# Design review: a helical minibinder against ribosome-binding factor A

This site on ribosome-binding factor A from Nitrosomonadales asks a binder to satisfy several kinds of chemistry at once. Its strands present threonine hydroxyls and exposed backbone, while its helices set small hydrophobic patches among charged side chains. Covering it means replacing the water around those polar groups with suitable partners. Every structure and binding outcome here is a computed prediction, not a measurement.

Target sequence: MPKDFSRSLRVADQIQRELADLLRHEIKDPRLDQITITAVEVTRDYAYAKVFYTTLGESEKITLVEKGLEKAIGFIRSSLSKRMQLRVVPQLIFVYDKSVEHGAYMSKLIDEAVAQENKNET

Starting binder, 92 residues: SKKIKKKIRKQLRKQLKVLRIYMNLQEKLKKRIKKIQEKIRKAREEGEDDDELYKLLERERQFRRFLGIVNDIAEKYAKSVRFLLKALREQQ

Folding the sequences together gives this model.
Amino acid sequence: MPKDFSRSLRVADQIQRELADLLRHEIKDPRLDQITITAVEVTRDYAYAKVFYTTLGESEKITLVEKGLEKAIGFIRSSLSKRMQLRVVPQLIFVYDKSVEHGAYMSKLIDEAVAQENKNET
Amino acid sequence: SKKIKKKIRKQLRKQLKVLRIYMNLQEKLKKRIKKIQEKIRKAREEGEDDDELYKLLERERQFRRFLGIVNDIAEKYAKSVRFLLKALREQQ
């Protein structure tokens, strides 16, 4: 595995851990109280980090979460820079994690493909 | 604190639920791939025509692509669970 590829995976893991800890202990905004960071993906040039999140509560709060993240982004980047000792922190792009919905869709696709296979055998 | 631990446990339960969804999809896909592989083996042994064999190989390739996607997502959620478990231990 190339050294640059392995480093980007390690940076993504570190962002996930540090960001989750920051949200739990240092951010008091109630709009951000219920989010879970599910994954982080960092671009190869380290310019951007895609941060996937879900909420513990109702999905109706996504707009409030987005506003809270906009308000907190400067503090978040500054705090990550200090925690990770990075000269430049990737720009954070927060994306709602739709894995539950995608899992249901994938299950439906697999079931349909299995049903078609059984029909062809008969 | 107690409040933070409770939140981490709630987060963990939700992430485990999603992980179970994807582990169930993994199981379904592995069973179907195994069935298709058996059909391919029999088709080769019985000298079935190339068109039928090609259809089976294409179906196996499709399910393997689905399995690759499902494996990647399951690994991301397994990692998220491990981070939450570590965070829960460190809160003591």

Two binder helices meet the site. Each round makes substitutions in the reference, the best design so far, and is compared with it.

## 1. Q11E

The interaction made by the Q11E variant is predicted to lose much of its strength against the reference. In the binder's first helix, Q11 hydrogen-bonds to target T36 and the I35 backbone, and rests against T36 and L56. With glutamate, no reliable complex emerges. The shape is similar, so the likely cause is trading a hydrogen-bond donor for a charge that is costly to bury.

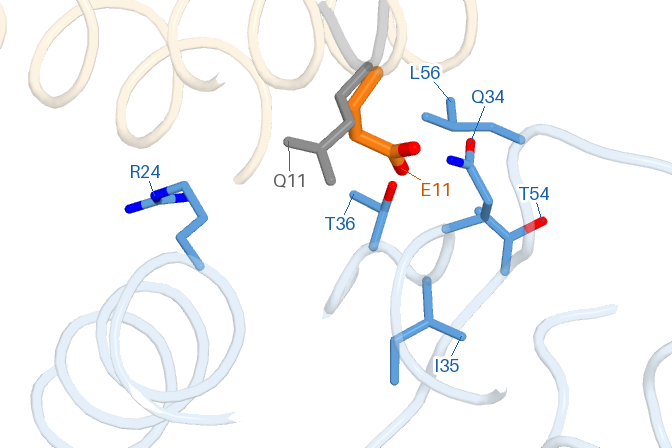
Q11E laid onto the earlier pose near target I35, T36 and L56, with the old side chain gray, the new one orange and target residues blue. Here and below, any dashes link polar atoms that lie close in one sampled model; some don't hold up in repeat predictions, and the text doesn't count them.

## 2. F63Y

For the modelled complex, F63Y is an affinity-reducing change. F63, in the binder's second helix, sits against target A113, whereas tyrosine only grazes A113, V114 and E117. Its hydroxyl finds no partner here and may unseat the ring.

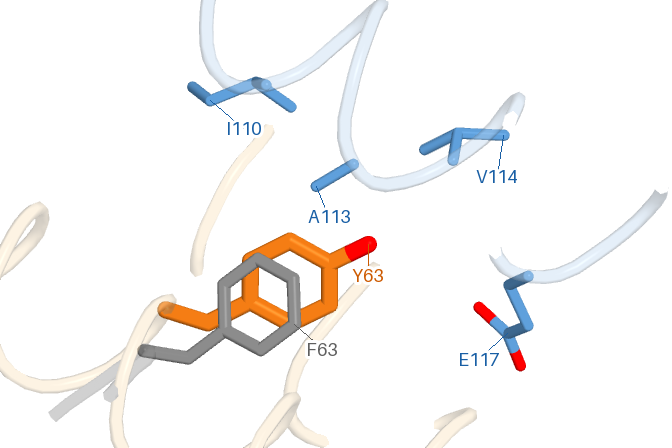
F63Y beside target I110, A113, V114 and E117.

## 3. F63M/A87L

Compared with the reference, F63M/A87L produces far looser predicted binding. Methionine replaces the ring on target A113, and leucine enlarges a second-helix residue that only brushes target R24. The variant cannot be placed with confidence, and either substitution could be responsible.

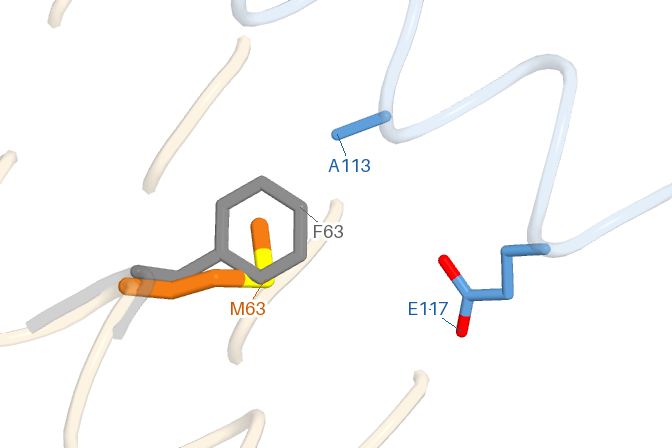
F63M laid onto the earlier pose near target A113 and E117.

## 4. K14Y/F63Y

The computed effect of K14Y/F63Y on binding is positive, and both substitutions are carried forward. In the binder's first helix, K14 hydrogen-bonds to target T54 and the T55 backbone; Y14 instead lies against T54, L56 and G57. Binder position 63 exchanges packing on target A113 for a hydrogen bond to E117. Elsewhere, binder K10, V18 and R59 gain contacts with target Q34, V100 and A113 respectively, while binder K7 and Q11 give some up.

Since F63Y alone is unfavorable, K14Y appears to make the difference, plausibly because a broad ring suits this junction of strand and loop. Whether Y14 would do as well alongside F63 is untested.

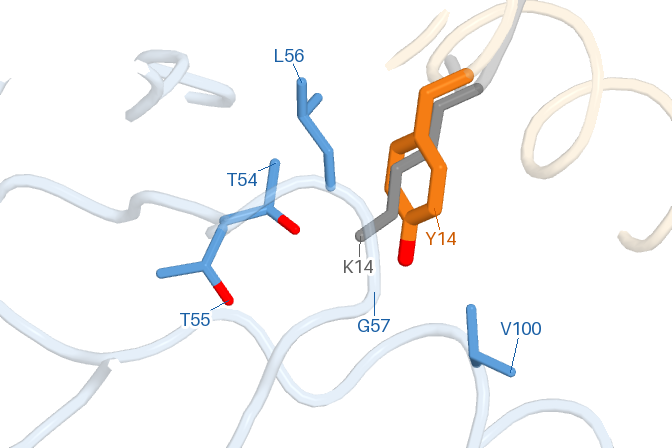
K14Y beside target T54, T55, L56 and G57.

## 5. R59A

In the presence of R59A, modelled binding appears greatly diminished. R59, in the binder's second helix, leans on target A113 and hydrogen-bonds to Q116. The alanine variant has no dependable pose, suggesting that a methyl group is too short to support this end of the interface.

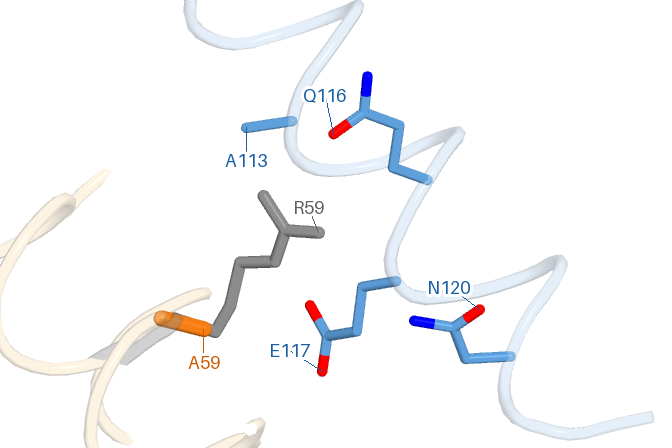
R59A laid onto the earlier pose near target A113, Q116, E117 and N120.

## 6. Q15E

With Q15E, the binder likely ranks alongside the reference in predicted affinity. Q15, in the binder's first helix, touches target T36, and glutamate turns that contact into a hydrogen bond. Binder Q11 and Y14 also gain hydrogen bonds, to target R24 and T54. These may only repay the cost of shedding water, and Q15 stays.

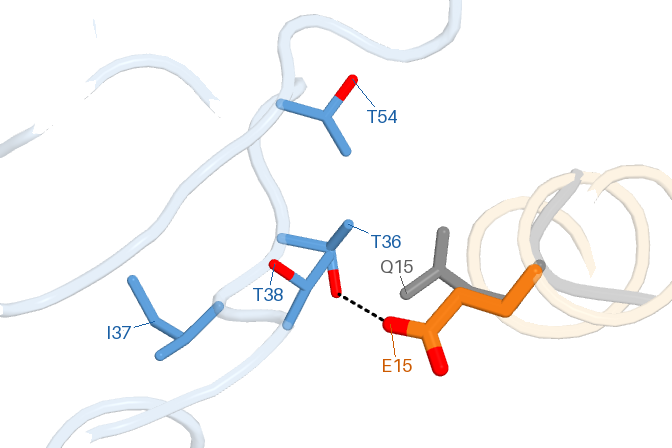
Q15E beside target T36, I37, T38 and T54.

## 7. L25M/K76E

The interaction made by the L25M/K76E variant loses a great deal of predicted strength. L25, in the binder's first helix, covers target G103 and S107, while K76, in the second, contacts target A39 and forms a salt bridge with E41. The variant settles into no convincing pose. Repulsion between binder E76 and target E41 is a plausible cause, but neither substitution is tested alone.

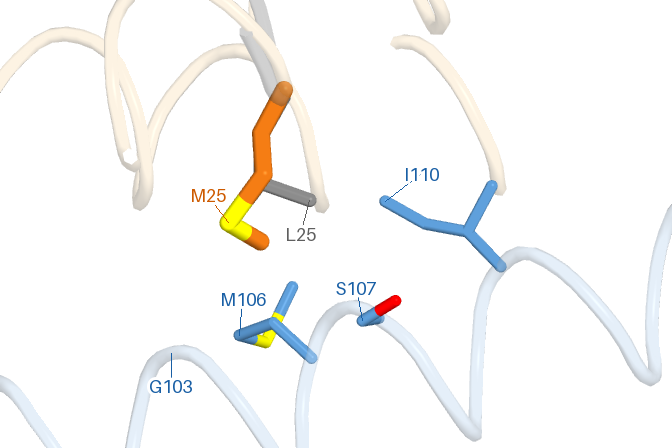
L25M laid onto the earlier pose near target G103, M106, S107 and I110.

## 8. K28R

For the binder in complex with the target, K28R is predicted to be an affinity-enhancing change, and it joins the reference. In the binder's first helix, K28 touches target I110 and pairs with D111. Arginine keeps the salt bridge and trades the I110 contact for a hydrogen bond to target S107. Its broad guanidinium group probably helps by serving both polar partners at once. Binder I36 and Y63 also gain packing against target E117 and A113, while binder R59 loses its bond to target Q116, which therefore seems dispensable.

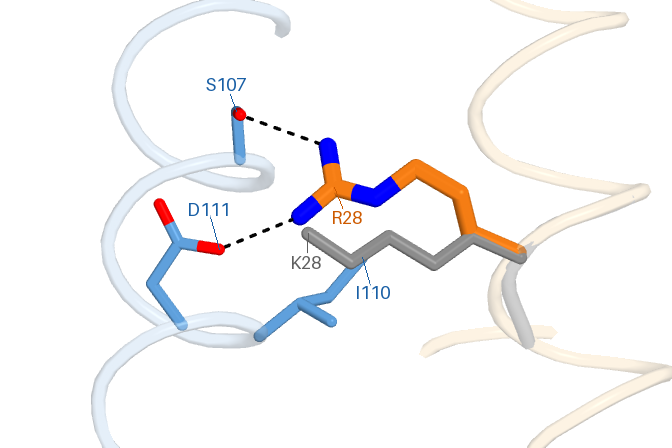
K28R beside target S107, I110 and D111.

## 9. Y77F

Y77F produces much looser computed binding than the reference. Y77, in the binder's second helix, nestles against target T38, D97 and S99 and hydrogen-bonds to D97. Phenylalanine holds no lasting contact and the binder shifts: its Q11 loses the bond to target T36, and its I36 and K39 lose interactions with target E117. Only a hydroxyl is removed, so that group probably helps position the whole binder.

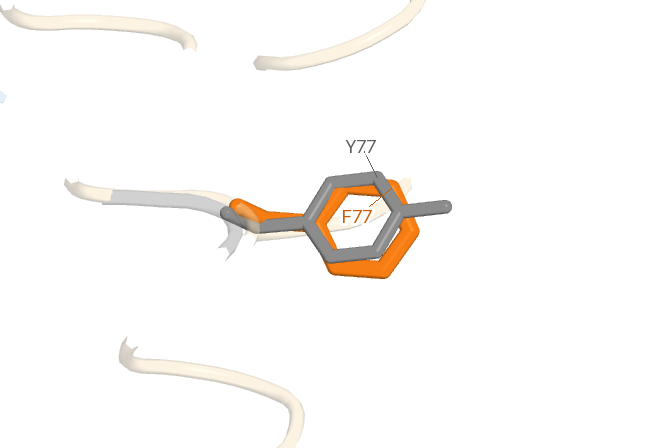
Y77F with the old binder laid onto the new pose, and no target residue within drawing range.

## 10. I4V

The predicted effect of I4V on binding is neutral, and I4 is retained. At the start of the binder's first helix, either side chain rests on target H25, so the extra carbon seems to matter little. Binder Q11 loses its hydrogen bond to target T36 without evident cost.

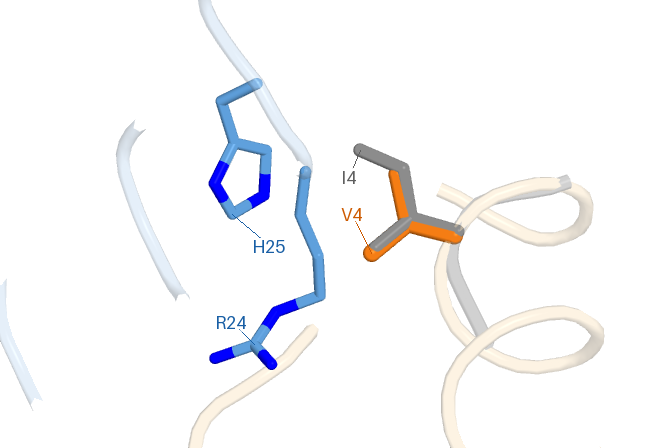
I4V beside target R24 and H25.

## 11. Y63D

With Y63D present, binding appears sharply diminished in the prediction. Binder Y63 now both lies on target A113 and hydrogen-bonds to E117, whereas the aspartate variant has no credible placement. Aspartate lacks the ring's reach and surface, and target E117 may also repel it.

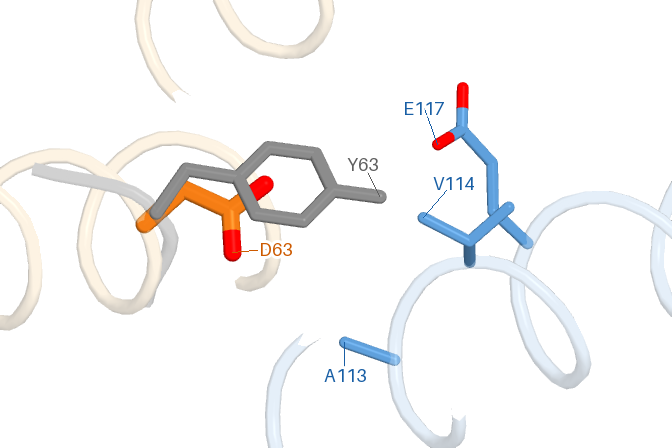
Y63D laid onto the earlier pose near target A113, V114 and E117.

## 12. Q11N

With Q11N, the binder is expected to rank far below the reference. Binder Q11 bonds to target T36 and the I35 backbone, and shortening it by one methylene leaves the complex unresolved. Together with Q11E, this suggests that the position needs both the amide and its full reach, perhaps chiefly for the backbone bond.

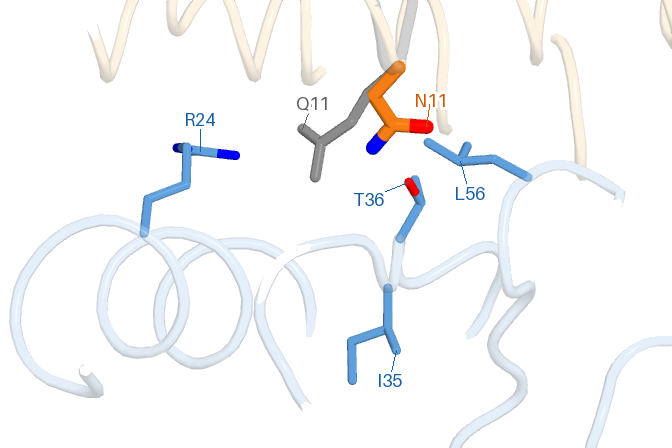
Q11N laid onto the earlier pose near target R24, I35, T36 and L56.

## 13. I4W

The modelled interaction of the I4W variant is far weaker than that of the reference. Binder I4 sits against target H25, but tryptophan only skims R24 and H25. Since valine is tolerated, the indole is probably too bulky to seat here.

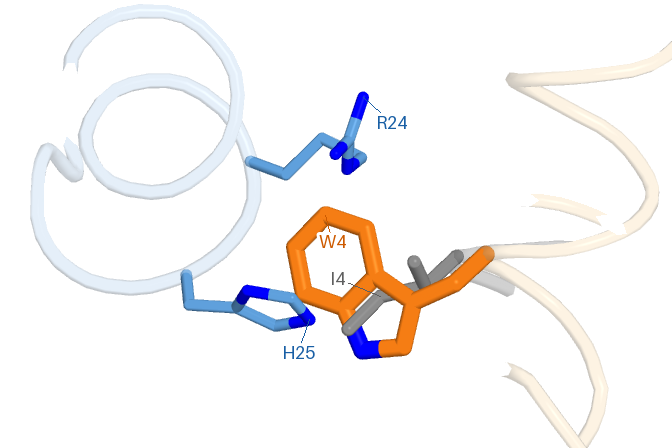
I4W beside target R24 and H25.

## 14. Y63N

Y63N is a strongly affinity-reducing change in the prediction. It removes the binder ring that spans target A113 and E117, and no trustworthy pose remains. Asparagine is neutral, so charge alone is unlikely to explain the aspartate result.

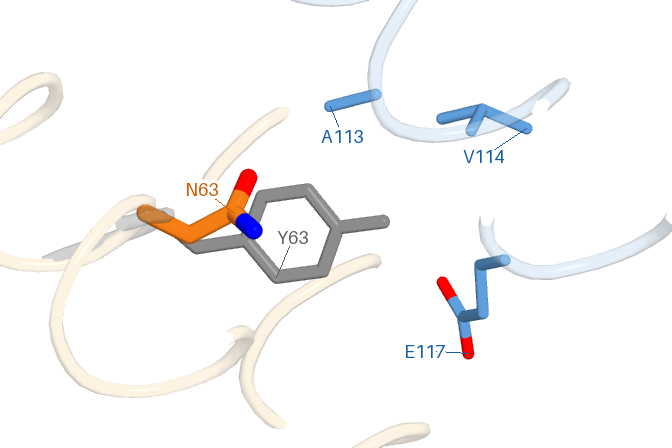
Y63N laid onto the earlier pose near target A113, V114 and E117.

## 15. Y63L

Against the reference, Y63L produces far looser predicted binding. Leucine could in principle cover target A113 as tyrosine does, but it cannot hydrogen-bond to E117, and the binder's placement becomes uncertain. Hydrophobicity alone seems insufficient here.

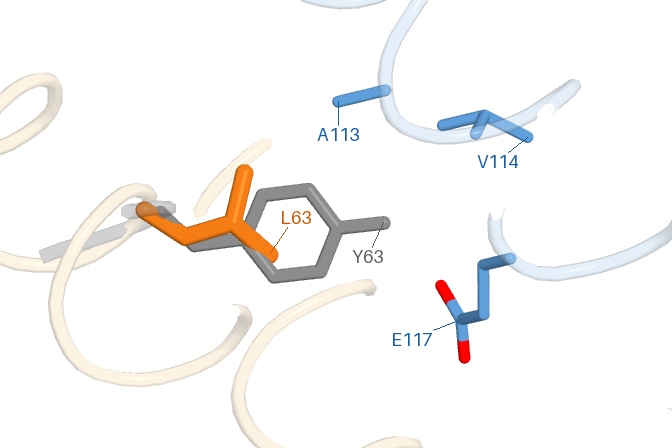
Y63L laid onto the earlier pose near target A113, V114 and E117.

## 16. I8E/R59Q

The computed effect of I8E/R59Q on binding is strongly negative. In the binder's first helix, E8 keeps isoleucine's contact with target R24 and adds a salt bridge to it. Binder Q59 still touches target E117 but loses arginine's contact with A113. Binder Y14 gains a bond to target T54, while binder Q15 and V18 lose their packing on target T36 and V100. Lost packing may outweigh the polar gains, but the two substitutions cannot be judged separately.

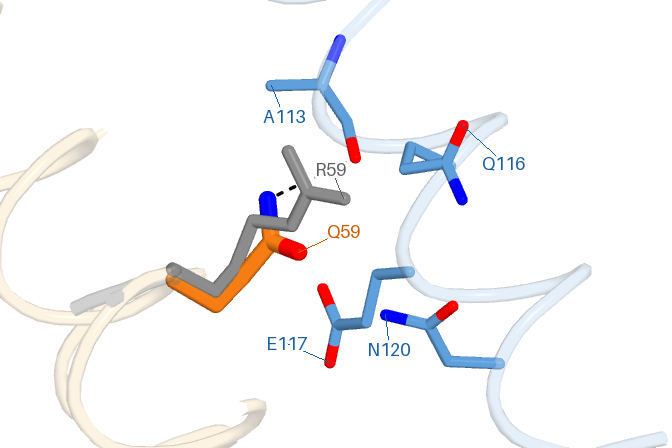
R59Q beside target A113, Q116, E117 and N120.

## 17. Y63L/I73V

In the presence of Y63L/I73V, predicted binding appears greatly diminished. The tyrosine that meets target A113 and E117 is again removed, and valine shortens a second-helix binder residue that scarcely reaches target S99 and H102. No reliable complex results. Y63L alone already does this, and I73V offers no visible rescue.

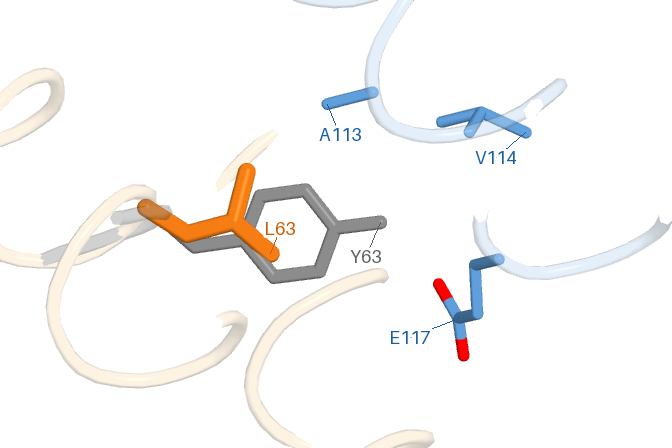
Y63L from Y63L/I73V, laid onto the earlier pose near target A113, V114 and E117.

## What this target wants from a binder

The best design is K14Y/K28R/F63Y. It is predicted to bind far better than the start, with a confidently modelled interface.

Final sequence: SKKIKKKIRKQLRYQLKVLRIYMNLQERLKKRIKKIQEKIRKAREEGEDDDELYKLLERERQYRRFLGIVNDIAEKYAKSVRFLLKALREQQ

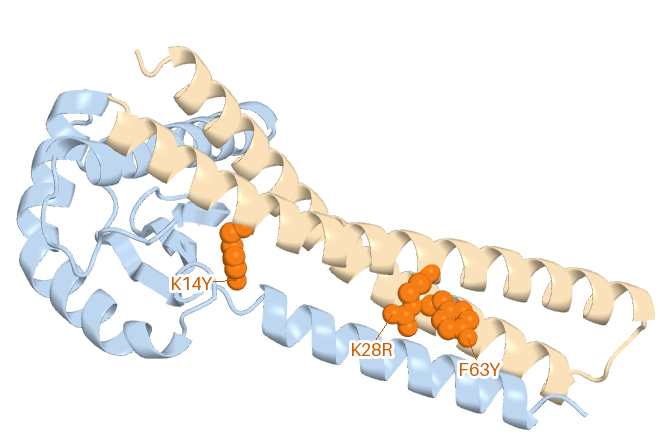
The whole final complex, with the target pale blue, the binder pale orange and the side chains that differ from the start as orange spheres.

Along the target's strands and loops, the predictions favor precisely placed polar groups: the binder's Q11 amide at target I35 and T36, and its Y77 hydroxyl at target D97. They also favor tyrosine at binder position 14, over target T54, L56 and G57.

Along the target helix from S107 to E117, they favor long side chains with polar tips. Binder R28 bridges target S107 and D111, while binder R59 and Y63 both reach target A113 and E117. Tyrosine's case at position 63 depends on context, since phenylalanine does better while K14 is present. At binder position 4, a compact branched residue, isoleucine or valine, suits target H25, and position 15 accepts glutamine or glutamate.

The predictions disfavor charging or shortening binder Q11, removing the Y77 hydroxyl, truncating R59, losing the ring at position 63 and placing tryptophan at position 4. Keeping binder K76 opposite target E41 looks prudent, though the evidence comes from a paired substitution. An added hydrogen bond or salt bridge does not by itself promise tighter predicted binding, so check what happens to the packing around it.